# Substitutions in a minibinder against MazF

The target was MazF from Bacillaceae, the endoribonuclease toxin of a bacterial toxin-antitoxin system.

Target sequence: MTYKAKQGDIIYLDFNPQKGREQRERRPAIIVSNNFFNQLSNLALVCPISNVNSDFPLNVILDKHTKTKGSVLCQHLKSLDLFERNASFIERIPDHLMQEVLNIIHSEF

Starting minibinder, 65 residues: MAESPRERLYRRFRALYDRLGESDDPKVREAKRRMEAALRQYRRGEIGTREFLRKMLRAFEAIDN

Computed backbone of the complex, before any changes:
């Protein structure tokens, strides 16, 4: 049974697998790409979630609305193959926070 | 020598564009127009990776989930 990426899912995955002396750190991220893109491409566009830089103005704080703690790093949009990264589902973000994330992503040029 | 990360990303999204094929759906046609513009800009170095991915995200928003 394979995880199927859906917009608004908070997932856990292997970030920055490096060749040689690989540091495989499982970290949370949010899927911002829509379901049509995810299914067609077998990829997802994601933003990492981190405790670092919580005061940065382009981050969205996940404080009391989710089990996942930290801030969405909206300016760190990445394209990832979720199967290669061993992605697993954590929870869904509330819709109003997802809209805030998308608004911030689209406001950067 | 190896393909750069930038060239690899372009190739992946170019392939995705081709997989959409021809469609009579105006939402898909609009998405393809936006993708084509972004692919051209990215290949020419006119935009960076973050802006490219943002444009791809926006292009697919014309196509509902």

The site on MazF combined a hydrophobic helical patch (F36, F37 and L40), the loop preceding it (V32 to N34), strand residue L45, the stretch from Q75 to S79, and helical residues I105 and H106. The starting binder met this surface with helix 1, helix 3 and its C-terminal loop. All structures and binding outcomes described here were computed, with none measured experimentally.

## L57Y and I63T

The first mutant combined L57Y in helix 3 with I63T in the terminal loop, and it scored far below the starting design. Binder L57 had nestled among target V32, S33, L45, I105 and H106, while I63 had touched target F36 and hydrogen-bonded to N34 through its backbone. The mutant could not be placed reliably. Tyrosine may have been too bulky, but its effect was not separated from that of the threonine.

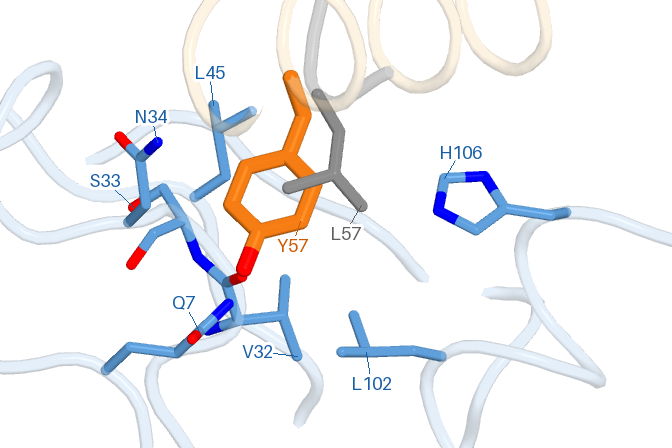
L57Y overlaid on the earlier pose, with the old side chain gray, the new one orange, and target residues including V32, S33, L45 and H106 blue. The close-ups each come from a single predicted structure, whose polar contacts are dashed; some don't hold up in repeat predictions, and the text doesn't count them.

## R50Q

R50Q, in helix 3, was predicted to improve binding. The arginine had contacted target Q75 and hydrogen-bonded to its backbone. Glutamine instead lay against target H76 and L77 and bonded to the L77 backbone, suggesting that a shorter, neutral side chain suited this loop. Binder R54 also reached L77, while binder L53 lost target S79. This mutant became the running best.

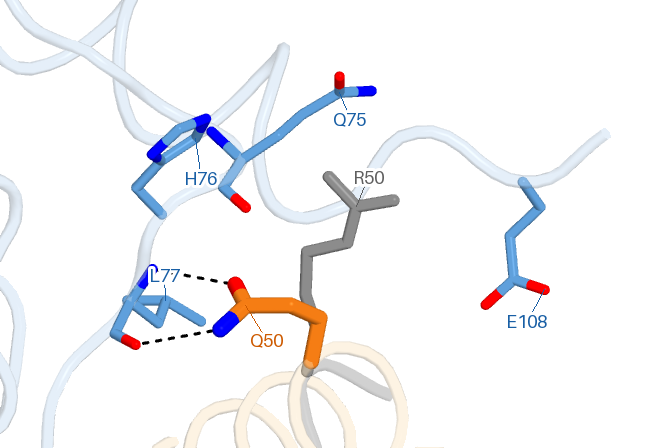
R50Q beside target Q75, H76, L77 and E108.

## N65Q

Predicted binding was essentially unchanged by N65Q at the binder's C-terminus. In the running best, the asparagine rested against target N35 and F36, whereas the longer glutamine found no lasting partner. Those contacts apparently contributed little at this stage, and N65 was retained.

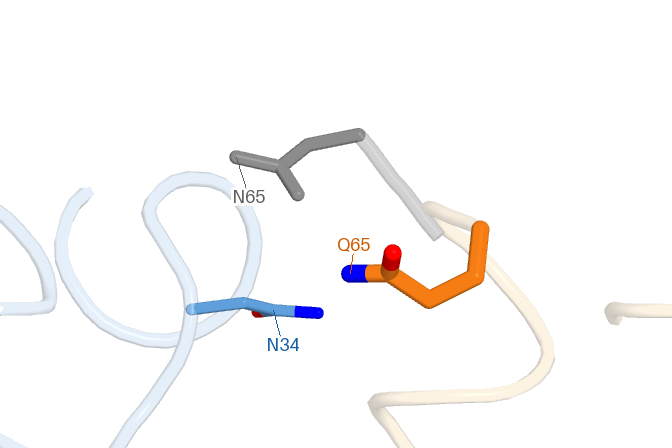
N65Q near target N34, with the old binder superposed on the new pose.

## L20N and F60R

Together, L20N in helix 1 and F60R in helix 3 were predicted to impair binding severely. Binder L20 had covered target F36 and L40, and F60 had lain against F36, F37 and L40 with a backbone hydrogen bond to N34. No dependable binding mode emerged. Both substitutions put polar groups against a hydrophobic patch, so either could have been responsible.

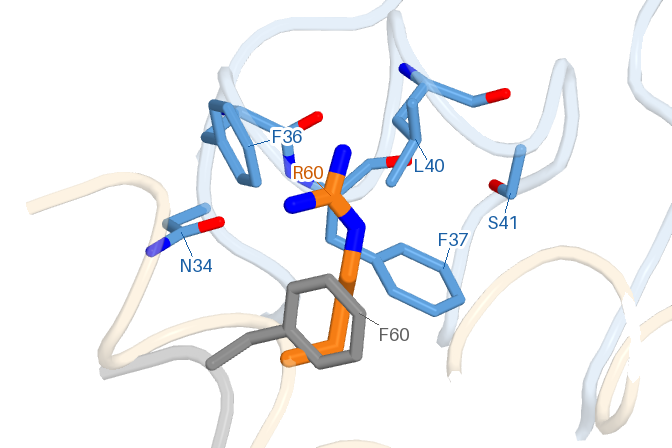
F60R overlaid on the earlier pose, with target N34, F36, F37, L40 and S41.

## F60K

F60K alone scored far below the running best. With lysine replacing the ring that had covered target F36, F37 and L40, the binder's placement became uncertain. A flexible, charged side chain probably could not replace that broad nonpolar surface, and burying its charge would be costly.

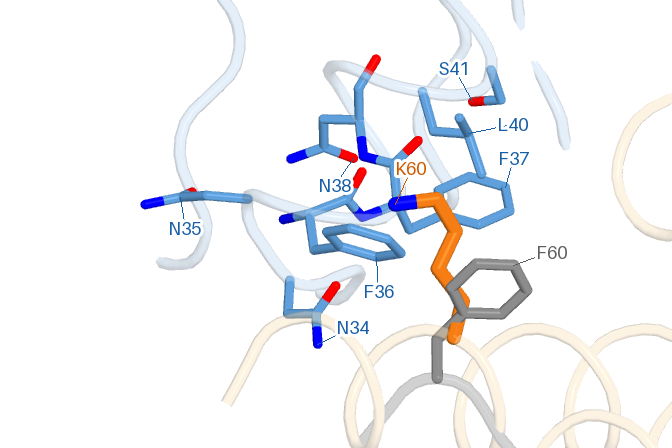
F60K overlaid on the earlier pose, among target residues including F36, F37 and L40.

## F60W

With F60W, predicted binding was greatly reduced. Tryptophan preserved aromatic character at this helix 3 position, yet gave no trustworthy complex. Size and shape therefore seemed to matter beside target F36, F37 and L40, where the larger indole may not have fitted. F60 stayed.

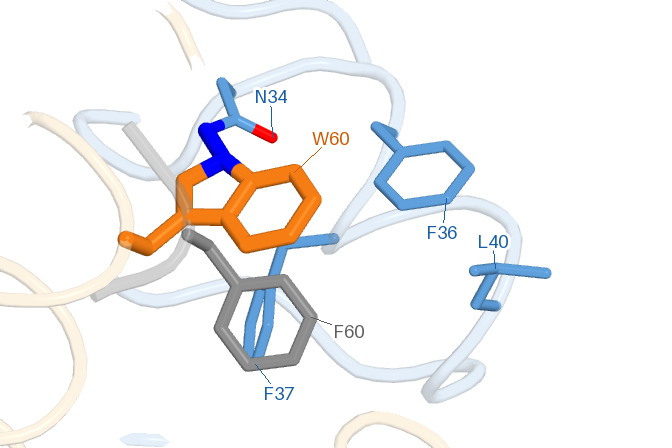
F60W with target N34, F36, F37 and L40.

## R19Y and I63R

The mutant pairing R19Y in helix 1 with I63R in the terminal loop scored far below the running best. Binder R19 had leaned on target L40 and hydrogen-bonded to its backbone, and binder I63 had touched target F36. The mutant had no well-defined position on MazF. Tyrosine may have missed the backbone bond, or arginine may have suited F36 poorly, but the pair did not distinguish these explanations.

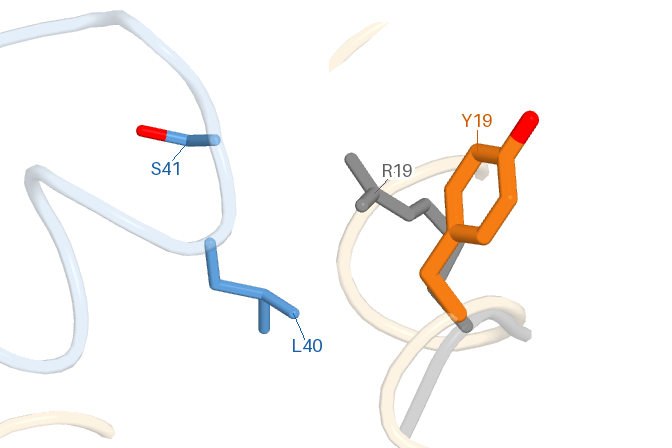
R19Y overlaid on the earlier pose, beside target L40 and S41.

## R12E

Predicted binding improved with R12E, a charge reversal in helix 1. Arginine had only grazed target L43, whereas glutamate settled against it. Binder F13 gained target S79, although binder L16 lost target S41 and binder N65 lost target N35. No salt bridge appeared, so the benefit may have come from a closer fit of helix 1. R12E joined R50Q in the running best.

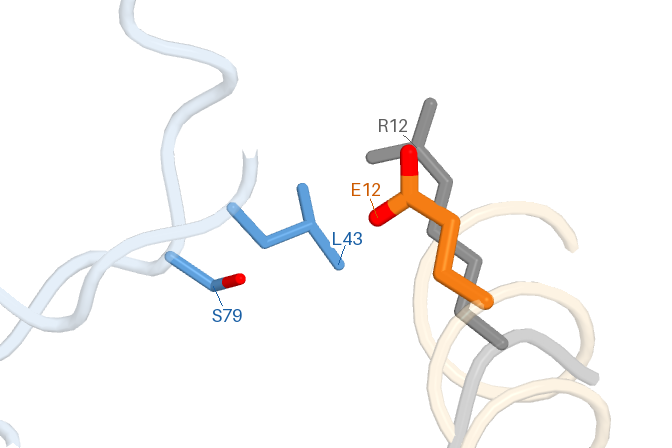
R12E with target L43 and S79.

## L57E

L57E, in helix 3, was predicted to impair binding drastically. The leucine had filled the space among target V32, S33, L45, I105 and H106, and with glutamate there the complex could not be modelled reliably. A carboxylate would probably have had to shed water in these largely nonpolar surroundings with little compensation.

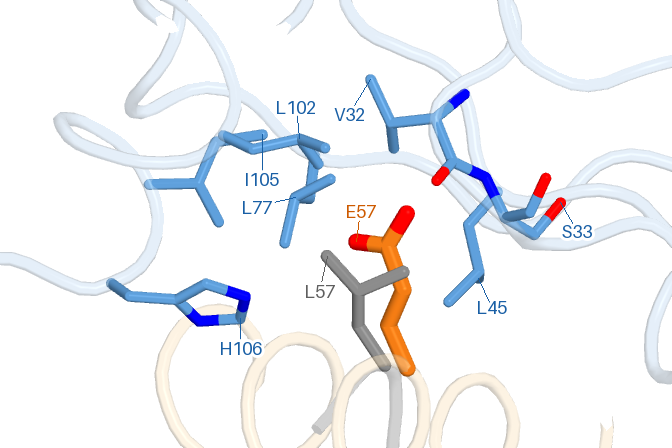
L57E overlaid on the earlier pose, among target residues including V32, L45, I105 and H106.

## E12H and D64S

Combining E12H in helix 1 with D64S in the terminal loop sharply reduced predicted binding. Histidine kept the contact with target L43 and added a hydrogen bond to S41, while serine retained little of the aspartate's contact with target N34. Binder L16 regained S41, and binder F13 lost target S79. These modest shifts did not explain so large a drop.

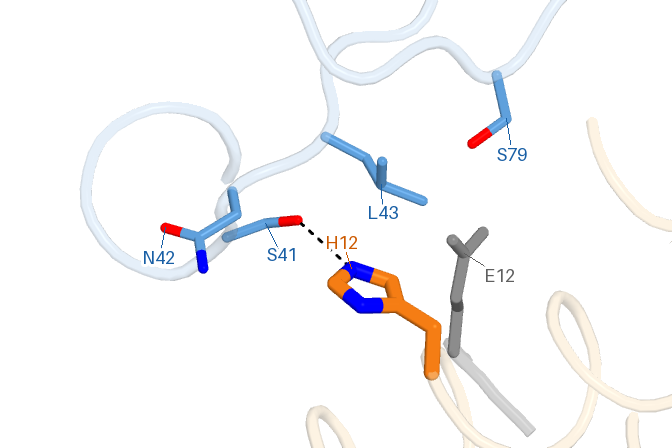
E12H with target S41, N42, L43 and S79.

## R8K and M56I

The mutant carrying R8K in helix 1 and M56I in helix 3 scored above the running best. Lysine gave up the arginine's salt bridge to target E84, while isoleucine reached target F37, where methionine had made no consistent contact. Binder V28 in helix 2 gained target F36, and new hydrogen bonds joined the binder's I63 backbone to target N34 and its N65 to target Q7. Binder E61 lost its bond to target H106.

Fuller coverage of the aromatic patch was a plausible cause, although neither substitution was tested alone. Both were carried forward.

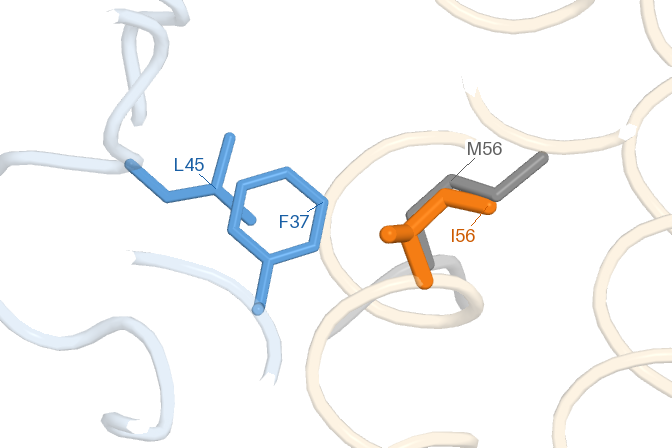
M56I beside target F37 and L45.

## L53W and D64E

L53W in helix 3, with D64E in the terminal loop, was predicted to impair binding heavily. Binder L53 had lain along target L77, K78 and S79. Tryptophan exchanged K78 for L45 and hydrogen-bonded to S79, as did binder K8 and E12, while E64 made firmer contact with target N34. However, binder F13 lost target F37 and S79, and binder V28 lost target F36. The added polar bonds apparently could not offset the disturbed hydrophobic packing.

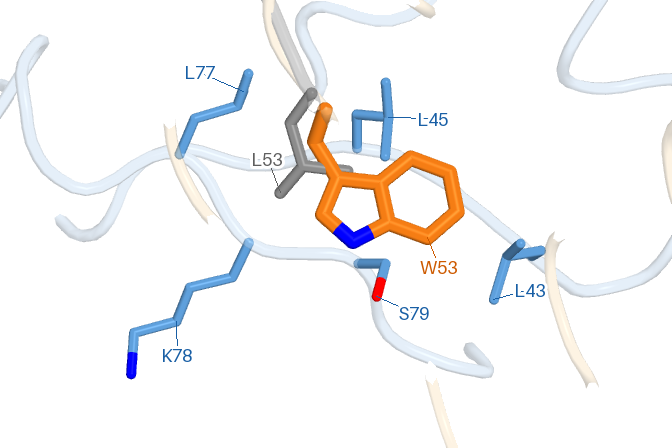
L53W with target L43, L45, L77, K78 and S79.

## E12K

E12K, in helix 1, scored below the running best. Lysine only brushed target L43, much as the original arginine had, whereas glutamate sat against it. Long, positively charged side chains thus seemed less suitable here, though charge and fit could not be told apart. E12 was kept.

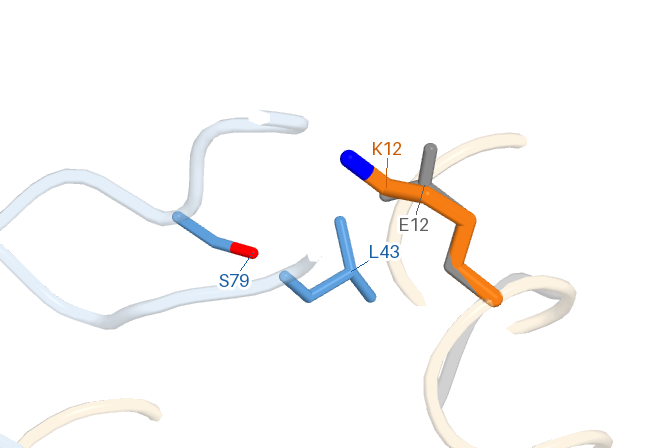
E12K with target L43 and S79.

## L20M and Q50I

L20M in helix 1 and Q50I in helix 3 together left predicted binding about the same. Methionine kept target L40 but lost F36. Isoleucine still touched target L77, without the backbone hydrogen bond or the H76 contact. Binder R54 traded packing against target I105 for a bond to its backbone. The lost contacts may have been dispensable or compensated, and neither substitution was adopted.

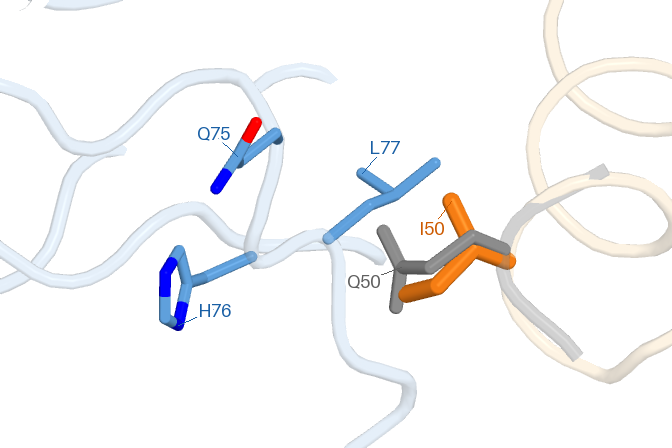
Q50I beside target Q75, H76 and L77.

## I56V

The helix 3 mutant I56V scored about level with the running best. Valine maintained the contact with target F37, and binder E61 recovered its hydrogen bond to target H106. Either branched hydrophobic side chain appeared adequate, and I56 remained.

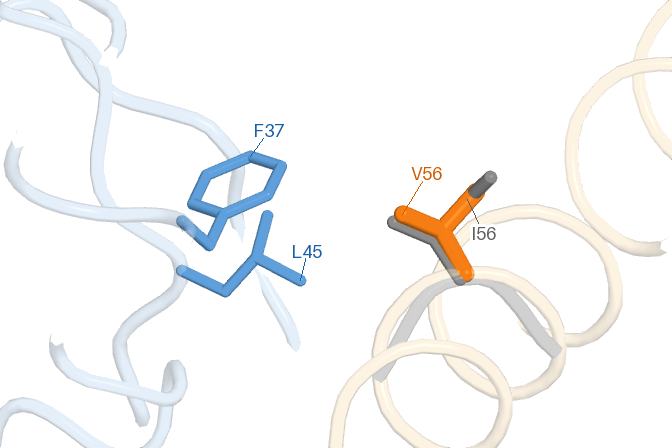
I56V with target F37 and L45.

## N65L

Predicted binding was reduced by N65L at the C-terminus. The asparagine had by now formed hydrogen bonds with target Q7, N34 and the N35 backbone. Leucine, whose side chain cannot make such bonds, merely skimmed target N35, F36 and Q39, and binder V28 lost F36. The earlier tolerance of glutamine may have reflected its polarity, or the absence of this network in that design.

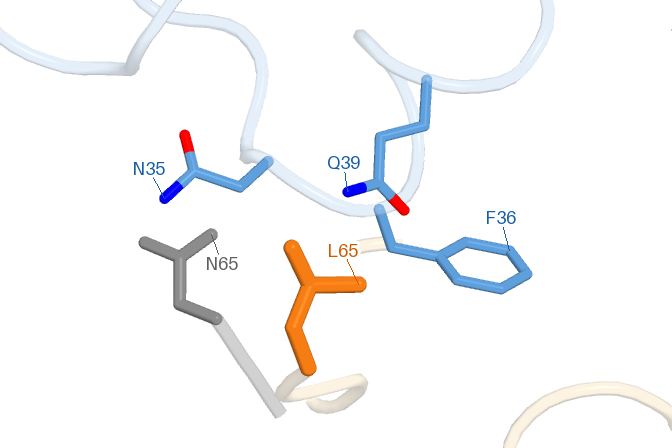
N65L near target N35, F36 and Q39, with the old binder superposed on the new pose.

## F13W and L57Q

With F13W in helix 1 and L57Q in helix 3, the mutant scored far below the running best. Binder F13 had contacted target F37 and S79, and binder L57 had sat among target V32, S33, L45, I105 and H106. Neither replacement held a persistent contact. The binder shifted, and its E12, V28 and Q50 lost their packing against target L43, F36 and L77, respectively. Added bulk at 13, polarity at 57, or both could have displaced it.

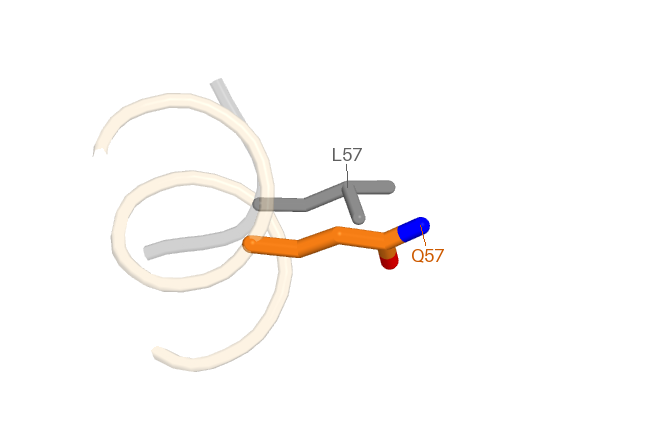
L57Q, with the old binder superposed on the new pose and no target residues drawn.

## The design with R8K, R12E, R50Q and M56I

The best design overall carried R8K, R12E, R50Q and M56I. It scored far above the starting design, and its interface was predicted with confidence.

Final sequence: MAESPREKLYREFRALYDRLGESDDPKVREAKRRMEAALRQYRRGEIGTQEFLRKILRAFEAIDN

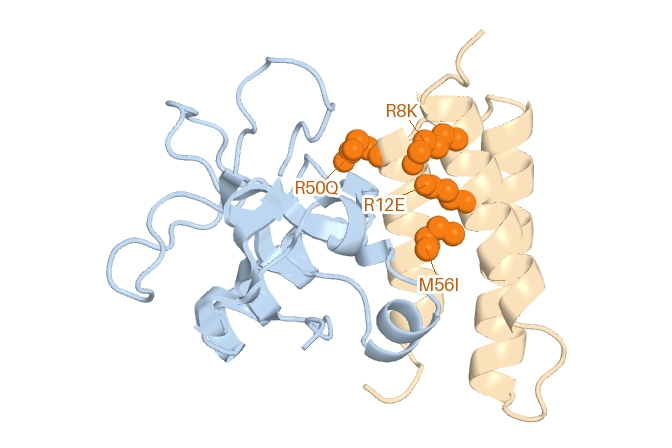
The final complex, with MazF pale blue, the binder pale orange, and side chains that differ from the start as orange spheres.

The predictions favored a closely fitted hydrophobic center. Binder F60 lay against target F36 and F37, surrounded on that helical patch by binder F13, L16, L20, V28, I63 and an isoleucine or valine at 56. Binder L57 occupied the space by target V32, L45 and I105, and binder L53 covered target L77 to S79.

Around this center, the favored design placed glutamate at binder position 12 beside target L43, arginine at 19 by the L40 backbone, and asparagine at 65 within bonding reach of Q7, N34 and N35. Position 50 appeared to prefer a neutral side chain that reached target L77.

The clearest things to avoid were a charged residue at binder 57 or 60, a larger ring at 60, a long basic side chain at 12 and leucine at 65. Larger aromatics at 13, 53 and 57 and polar residues at 63 also fared poorly, though only in paired substitutions. Extra hydrogen bonds did not rescue predicted binding when packing against target F36 and F37 was lost.